The target is the IrrE N-terminal-like domain-containing protein from Corynebacterium.

Target sequence: MIDALIDVAEARGYQVRWHLGGPKAAWLPHQRAVTLRHGMSDADTLCALAHELGHAHYGDPPGCDPACEQRADRFAARLLISPVEYAAAERAYGPHAAHIAHELGVTVHLVHVWRTMTHIQITA

Starting antibody Fv, with heavy (HC) and light (LC) chains each numbered sequentially: VH: QVQLVQSGAEVKKPGSSVKVSCKASGYTPTFYFDHWVRQAPGQGLEWIGVIIEVLDVIAYNQKFKGRATITADKSTSTAYMELSSLRSEDTAVYYCARTEKTPIPSSYTLDVWGQGTLVTVSS VL: QIQLTQSPSSLSASVGDRVTITCSASSSVNDIYWYQQKPGKAPKAWIYKTSNLESGVPSRFSGSGSGTDYTLTISSLQPEDFATYYCQQYKSLRYTFGGGTKVEIK

The predicted pose of the binder on its target:
Amino acid sequence: MIDALIDVAEARGYQVRWHLGGPKAAWLPHQRAVTLRHGMSDADTLCALAHELGHAHYGDPPGCDPACEQRADRFAARLLISPVEYAAAERAYGPHAAHIAHELGVTVHLVHVWRTMTHIQITA
Amino acid sequence: QVQLVQSGAEVKKPGSSVKVSCKASGYTPTFYFDHWVRQAPGQGLEWIGVIIEVLDVIAYNQKFKGRATITADKSTSTAYMELSSLRSEDTAVYYCARTEKTPIPSSYTLDVWGQGTLVTVSS
Amino acid sequence: QIQLTQSPSSLSASVGDRVTITCSASSSVNDIYWYQQKPGKAPKAWIYKTSNLESGVPSRFSGSGSGTDYTLTISSLQPEDFATYYCQQYKSLRYTFGGGTKVEIK
Repeated sequence: MIDALIDVAEARGYQVRWHLGGPKAAWLPHQRAVTLRHGMSDADTLCALAHELGHAHYGDPPGCDPACEQRADRFAARLLISPVEYAAAERAYGPHAAHIAHELGVTVHLVHVWRTMTHIQITA
Repeated sequence: QVQLVQSGAEVKKPGSSVKVSCKASGYTPTFYFDHWVRQAPGQGLEWIGVIIEVLDVIAYNQKFKGRATITADKSTSTAYMELSSLRSEDTAVYYCARTEKTPIPSSYTLDVWGQGTLVTVSS
Repeated sequence: QIQLTQSPSSLSASVGDRVTITCSASSSVNDIYWYQQKPGKAPKAWIYKTSNLESGVPSRFSGSGSGTDYTLTISSLQPEDFATYYCQQYKSLRYTFGGGTKVEIK
């Protein structure tokens, strides 16, 4: 699941480093590296990597503010959640975020982020 | 749901360059792989390279590195492949192709193909 | 880079025959993808992740394999199966196609 995002990060010249304990992930711009904690679920790992690639995409400094974190979360949600697959999961399993997150292979947090973005677009 | 429409056929002289365009219409996810593949007359499929536009990532078949240049224009939803120093053996139909499914890595299938662009290289 | 060798390069068979096409990789791969191409047309995705049929692909088609050796099988050849079949792999952002197998009806 995560192999293509690792391949993308490495092709951009970023190292992907793994560690025991500590934070789930980090963006280290000076080292051109993204770090990931060992032993997380596949969904946690995928979403954490996509979030850090958001920081790399926007050129964020280390330890950026809440608005920057939200921007990275929204980047990850757009990257990992397809509107078509989301709608199919919702039709099949109802509106429960945990069931949708399980079906899509992402975190519940990222489903919530996705929903905030989609509600804005519905008015059009 | 995505449709890929390529630029028209071209006739080129050896030593020149060609730039083929591929315009996407319909639904386009944020994260997609735009591929270029060619097929010489009576021959098989040959992968040229890929661009992942949202991340500015490009990978080339080593055979074409130095001659092929893949770019994309987000504002027009158009990808481009330019091949320089053309030779007669570059005569082929050039395809753009894309994965339909997101997110990565659910499938590495080229689900959607353009109609093809015939490039003929002759003196 | 990983090279894919398809066998045979062409074959002739009768309607109703069982047809097997092989795809061998120069080193281990995770999955093989198959395409069908008819003359004058772009290729169509046919089998994904080794054994999964794309939508609309008849159940007489199947795929199998692991490691370096993969197959596409047609259990009972039909006139509409006359085409060239290509295998494909992905590794490290790079794609490789096999040389193709042309299936002709006697």

All structures and binding outcomes here are predicted by computation rather than measured in a laboratory.

Problem: Does the HC P103→E variant of the starting design lose affinity for the target?

Solution: Yes, predicted affinity is lost, so the starting design remains the current lead. The proline, in CDR-H3, only grazes target L80 and E85, and the glutamate variant cannot be placed reliably on the target. Repulsion from target E85 or a floppier loop could be responsible, but there are no dependable new contacts to check.

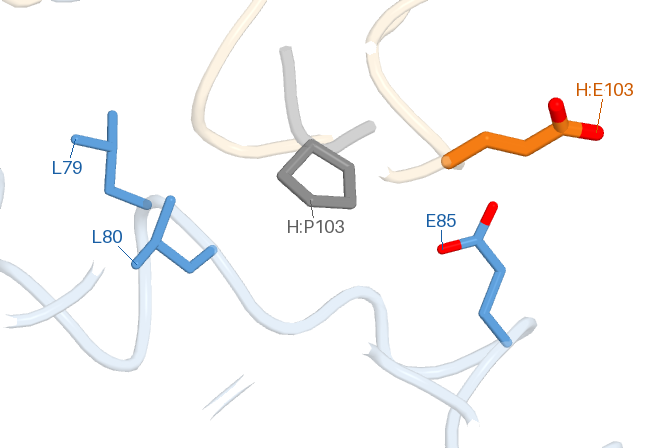
HC P103→E overlaid on the earlier design's pose, with the old side chain gray, the new one orange, and target L79, L80 and E85 blue. Dashes in these pictures mark polar contacts in a single prediction; a bond that most other predictions lack is treated as absent in the text.

Problem: Suppose HC L55→F were present. Would the antibody become a poorer binder?

Solution: No, it is predicted to be a far better one, and it becomes the current lead. In CDR-H2, leucine rests against target V8 and F75 and makes a backbone hydrogen bond to target R12. Phenylalanine keeps these and also reaches target L5 and L79, suggesting that its larger ring fills this hydrophobic patch between helices more completely. Nearby, HC F31 gains target V8, while HC T30 gains target L79 and a hydrogen bond to the backbone of target R78.

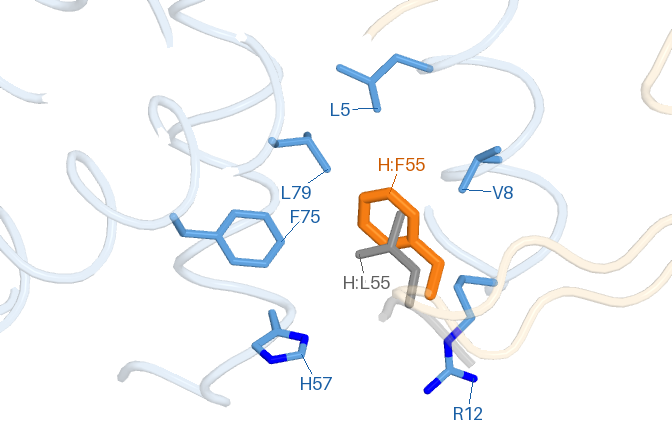
HC L55→F with target L5, V8, R12, H57, F75 and L79.

Problem: Is HC T30→P likely to hurt the interaction with the target?

Solution: Yes, it is predicted to hurt, so threonine stays. This CDR-H1 residue lies against target R78 and L79 and hydrogen-bonds to the former's backbone. Proline keeps only the packing against target R78, and its inability to donate a hydrogen bond may explain the decline. HC F31 also loses target L5 and V8, although HC I104 picks up target L79.

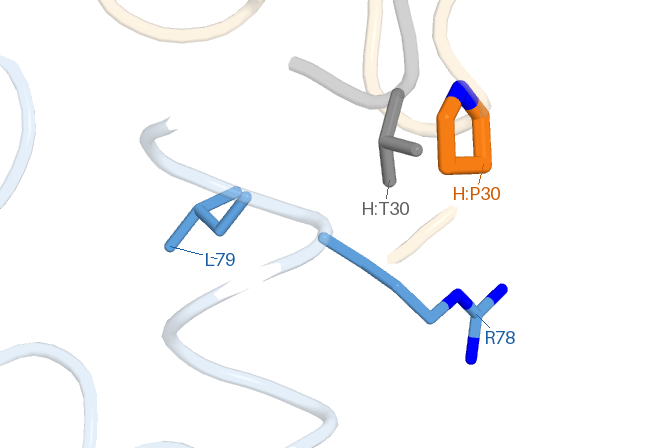
HC T30→P with target R78 and L79.

Problem: Is it true that HC P103→A/LC L93→F would leave binding unaffected?

Solution: No, predicted binding drops sharply, and neither replacement is kept. Alanine meets target L80 just as proline does. In CDR-L3, phenylalanine retains leucine's contacts with target D7 and V8 and adds target A11. These contacts do not explain the drop, and this round cannot assign it to either replacement.

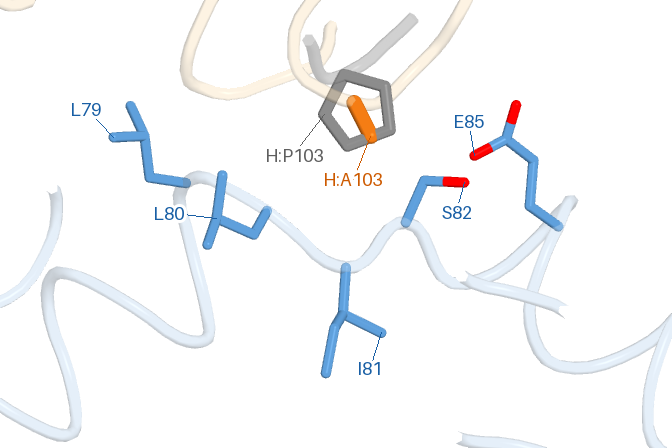
HC P103→A with target L79, L80, I81, S82 and E85.

Problem: Tighter or looser binding after HC V54→Y?

Solution: Looser, by prediction, so the current lead stands. Valine in CDR-H2 only brushes target H57 and L79, whereas tyrosine settles against target F75 and L79. The added packing does not account for a loss, though the bulky ring may be awkward to accommodate next to HC F55.

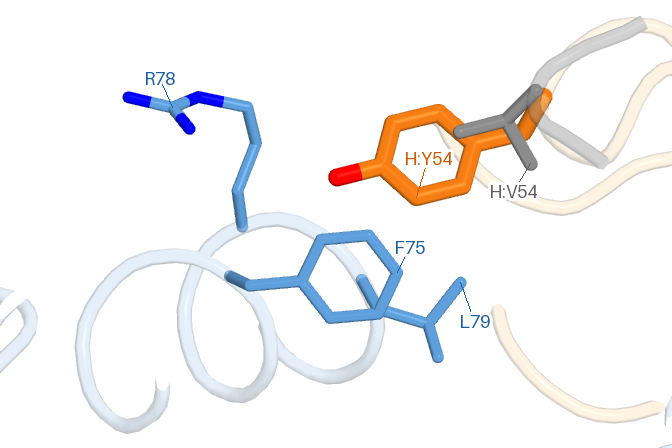
HC V54→Y with target F75, R78 and L79.

Problem: Does the HC P105→R/HC Y108→S variant lose affinity for the target?

Solution: No, it gains predicted affinity, and both CDR-H3 replacements enter the current lead. Beforehand, proline and tyrosine both lean on target A4, and tyrosine also hydrogen-bonds to its backbone. Afterward, arginine lies against target E85 and forms a salt bridge with it, while serine has no lasting target contact. Pairing opposite charges may outweigh what is given up, but neither replacement is tested alone.

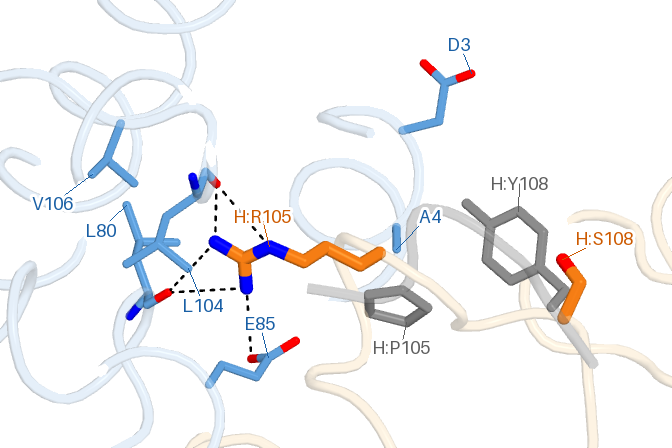
HC P105→R/HC Y108→S with target D3, A4, L80, E85, L104 and V106.

Problem: Suppose HC E53→P were present. Would the antibody bind more poorly?

Solution: No, it is predicted to bind better, and the replacement is carried forward. Neither residue at this CDR-H2 position makes sustained contact with the target, so the effect is probably indirect, perhaps through proline restricting the loop that carries HC F55. Elsewhere, HC K101 gains target A4, HC I52 loses target V8, and HC R105 loses its salt bridge to target E85. That bridge therefore appears dispensable.

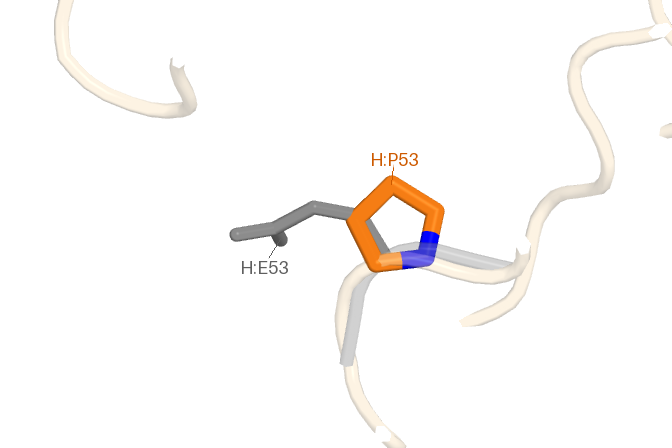
HC E53→P, with no target residue close enough to be drawn.

Problem: Is it true that LC S92→E would leave binding unaffected?

Solution: Yes, predicted binding is essentially unaffected, and the current lead keeps serine. Both side chains at this CDR-L3 position only skim target D7. The contact is presumably too marginal for a new negative charge to matter, even near an aspartate.

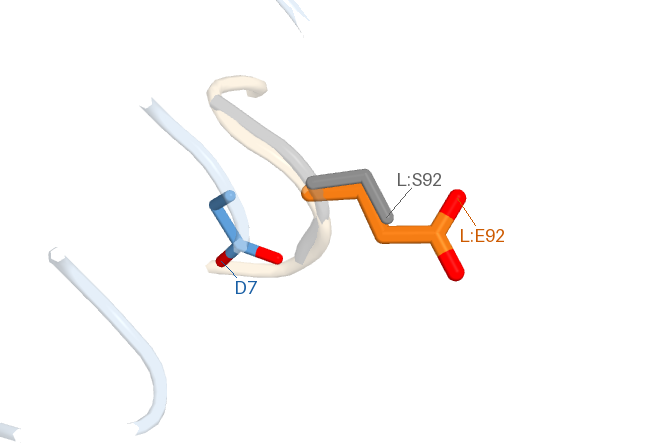
LC S92→E with target D7.

Problem: Tighter or looser binding after HC I104→Y?

Solution: Predicted binding is looser, so isoleucine stays. Both residues sit against target E85 and L104, and tyrosine adds a hydrogen bond to target E85. HC P103 also gains target V106. However, HC T102 loses its own hydrogen bond to target E85, HC S106 loses packing against target M1, and LC L93 loses target V8. The larger side chain may disturb CDR-H3 more than its new bond repays.

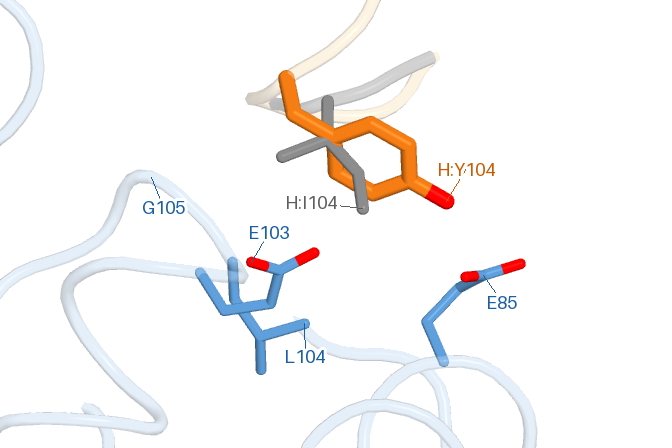
HC I104→Y with target E85, E103, L104 and G105.

Problem: Does the HC Y27→K/HC P103→E variant lose affinity for the target?

Solution: Yes, the predicted loss is large, and the pair is dropped. Tyrosine in CDR-H1 covers target P83 and V84, while lysine hardly reaches the latter. Proline now nestles among target M1, L46, L80 and G105, while glutamate only grazes target L104 and G105. HC I52 regains target V8, but HC V54 loses target F75, HC K101 loses target A4, and HC T102 loses its hydrogen bond to target E85. Charged side chains probably suit these nonpolar surfaces badly, though each replacement's share is unknown.

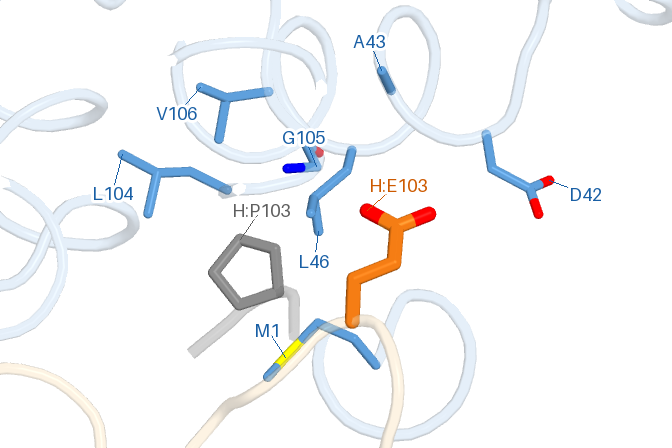
HC P103→E with target M1, D42, A43, L46, L104, G105 and V106.

Problem: Suppose HC F31→M were present. Would the antibody become a poorer binder?

Solution: Yes, a poorer one is predicted, so phenylalanine remains. Its ring extends from CDR-H1 across target M1, A4, L5, V8 and L79, whereas methionine holds only target L5 and L79. HC V54 also loses target F75, and HC S106 loses its hydrogen bond to the backbone of target M1. Hydrophobicity alone seems insufficient here without the breadth of a ring.

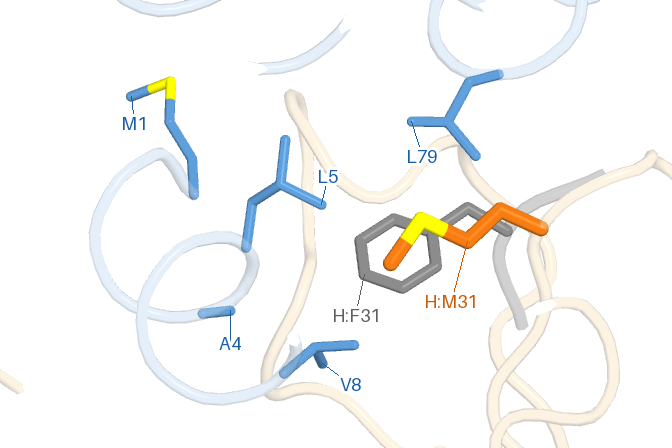
HC F31→M with target M1, A4, L5, V8 and L79.

Problem: Would you expect LC Y95→F to hurt the interaction?

Solution: No, the modelled interaction stays about the same, and the current lead is unchanged. Neither ring at this CDR-L3 position engages the target consistently, which is probably why removing the hydroxyl matters little.

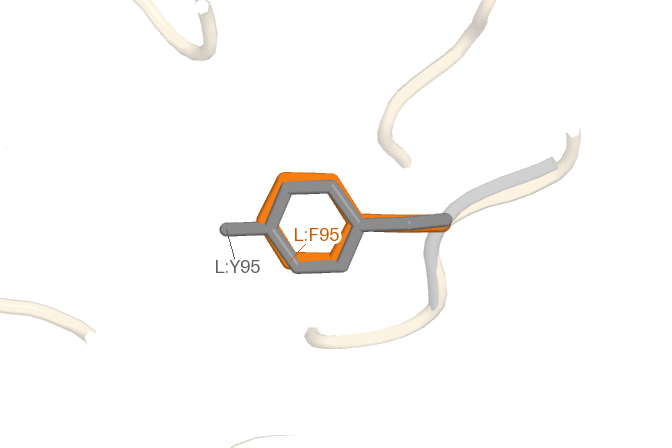
LC Y95→F, with no target residue near enough to be shown.

Problem: Is it true that HC P103→M would leave binding unaffected?

Solution: No, computed binding drops, and proline is retained. Methionine keeps target M1 and L46 but gives up target L80 and G105, and HC K101 loses target A4. Since even a nonpolar substitute falls short, proline's compact shape or its restraint on the CDR-H3 backbone probably matters. That reading also fits the glutamate and alanine rounds.

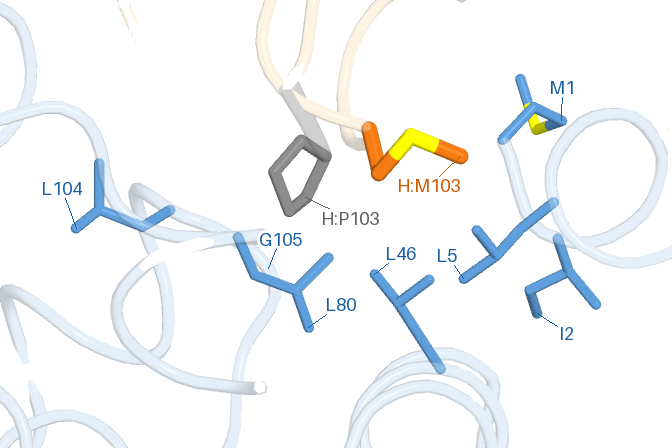
HC P103→M with target M1, I2, L5, L46, L80, L104 and G105.

Problem: Tighter or looser binding after HC F55→Y?

Solution: Looser in the prediction, so phenylalanine stays. Tyrosine preserves the contacts with target V8 and F75 and the backbone hydrogen bond to target R12, but loses target L5, L53 and L79. Burying a hydroxyl among leucines is costly, which may stop the ring from seating fully.

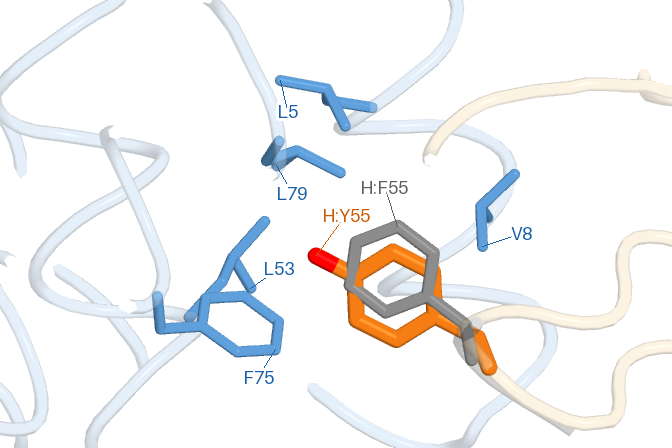
HC F55→Y with target L5, V8, L53, F75 and L79.

Problem: Does the HC Y27→N/LC S92→R variant lose affinity for the target?

Solution: Yes, predicted affinity is lost, and neither replacement is kept. Asparagine makes only faint contact with target P83 and V84, where tyrosine lies snugly. Arginine, like serine, scarcely meets target D7. HC F33 and HC I52 gain target V8, but HC F31 loses target M1, and HC T30 loses target L79 and its hydrogen bond to target R78. Removal of the tyrosine ring is a plausible cause, though it is not isolated.

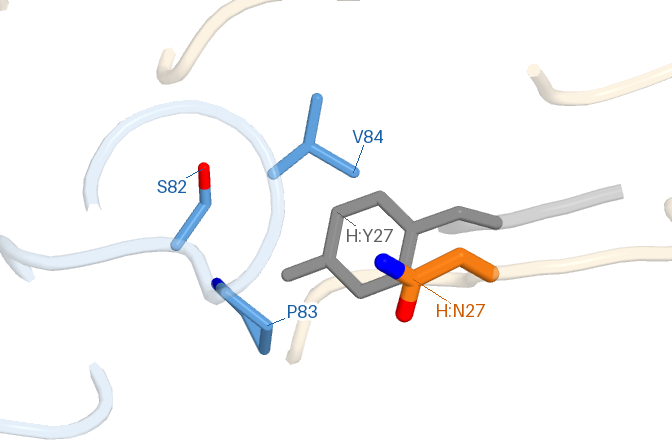
HC Y27→N with target S82, P83 and V84.

Problem: Suppose HC F31→I/HC F55→T were present. Would the antibody bind more poorly?

Solution: Yes, it is predicted to bind far more poorly, so the current lead stands. Both phenylalanines press against target L5, V8 and L79, with HC F31 extending to target M1 and A4, and HC F55 to target L53 and F75. The variant has no trustworthy bound arrangement. Its smaller, branched side chains probably leave the hydrophobic patch underfilled, but their separate effects are unknown.

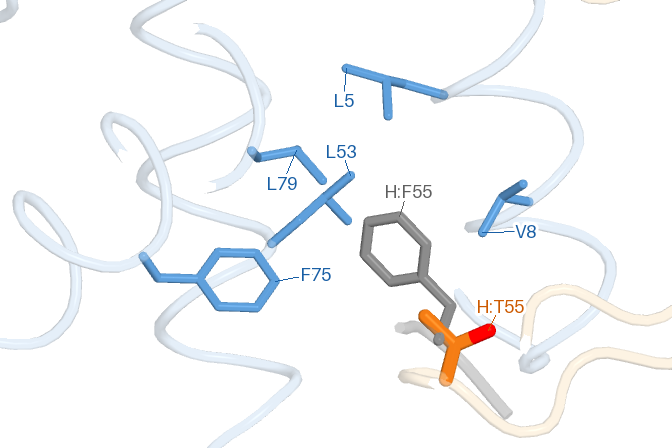
HC F55→T overlaid on the earlier design's pose, with target L5, V8, L53, F75 and L79.

The best design overall carries HC E53→P/HC L55→F/HC P105→R/HC Y108→S. It is predicted to bind far better than the start, and its interface is modelled with confidence.

Its sequence: VH: QVQLVQSGAEVKKPGSSVKVSCKASGYTPTFYFDHWVRQAPGQGLEWIGVIIPVFDVIAYNQKFKGRATITADKSTSTAYMELSSLRSEDTAVYYCARTEKTPIRSSSTLDVWGQGTLVTVSS VL: QIQLTQSPSSLSASVGDRVTITCSASSSVNDIYWYQQKPGKAPKAWIYKTSNLESGVPSRFSGSGSGTDYTLTISSLQPEDFATYYCQQYKSLRYTFGGGTKVEIK

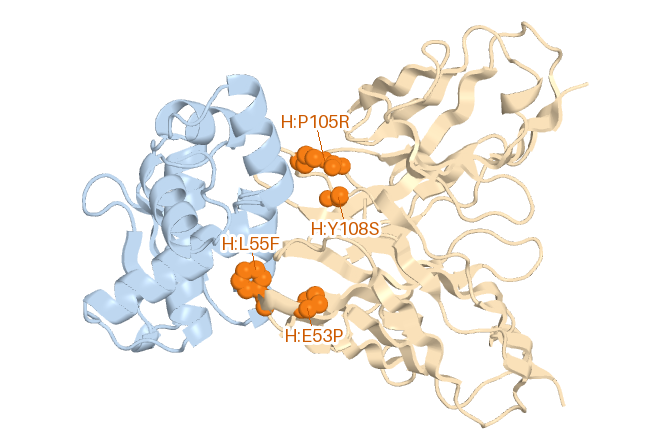
The whole final complex, with the target pale blue, the binder pale orange, and the side chains that differ from the start as orange spheres.

For this target, the predictions favor phenylalanines at HC 31 and HC 55, covering the hydrophobic helical surface around target L5, V8, F75 and L79. Beside them, they favor a hydrogen-bonding threonine at HC 30, a small valine at HC 54 and a proline at HC 53 that may shape the loop. In CDR-H3, they favor compact HC P103 against target M1, L46 and L80, followed by aliphatic HC I104. HC R105 and HC S108 are favored as a pair, although neither holds a steady target contact in the best design.

Around this core, HC Y27 covers target P83 and V84, and LC L93 meets target D7 and V8, though both are varied only in combination. Hydrogen bonds join HC T102 to target E85, HC S106 to the backbone of target M1, and LC Y90 to target D7. The single replacements at LC 92 and LC 95 make little difference. The predictions argue against placing charged or polar groups on the nonpolar patches, shrinking the central rings, and putting a bulky tyrosine at HC 54 or HC 104, even where it adds a contact.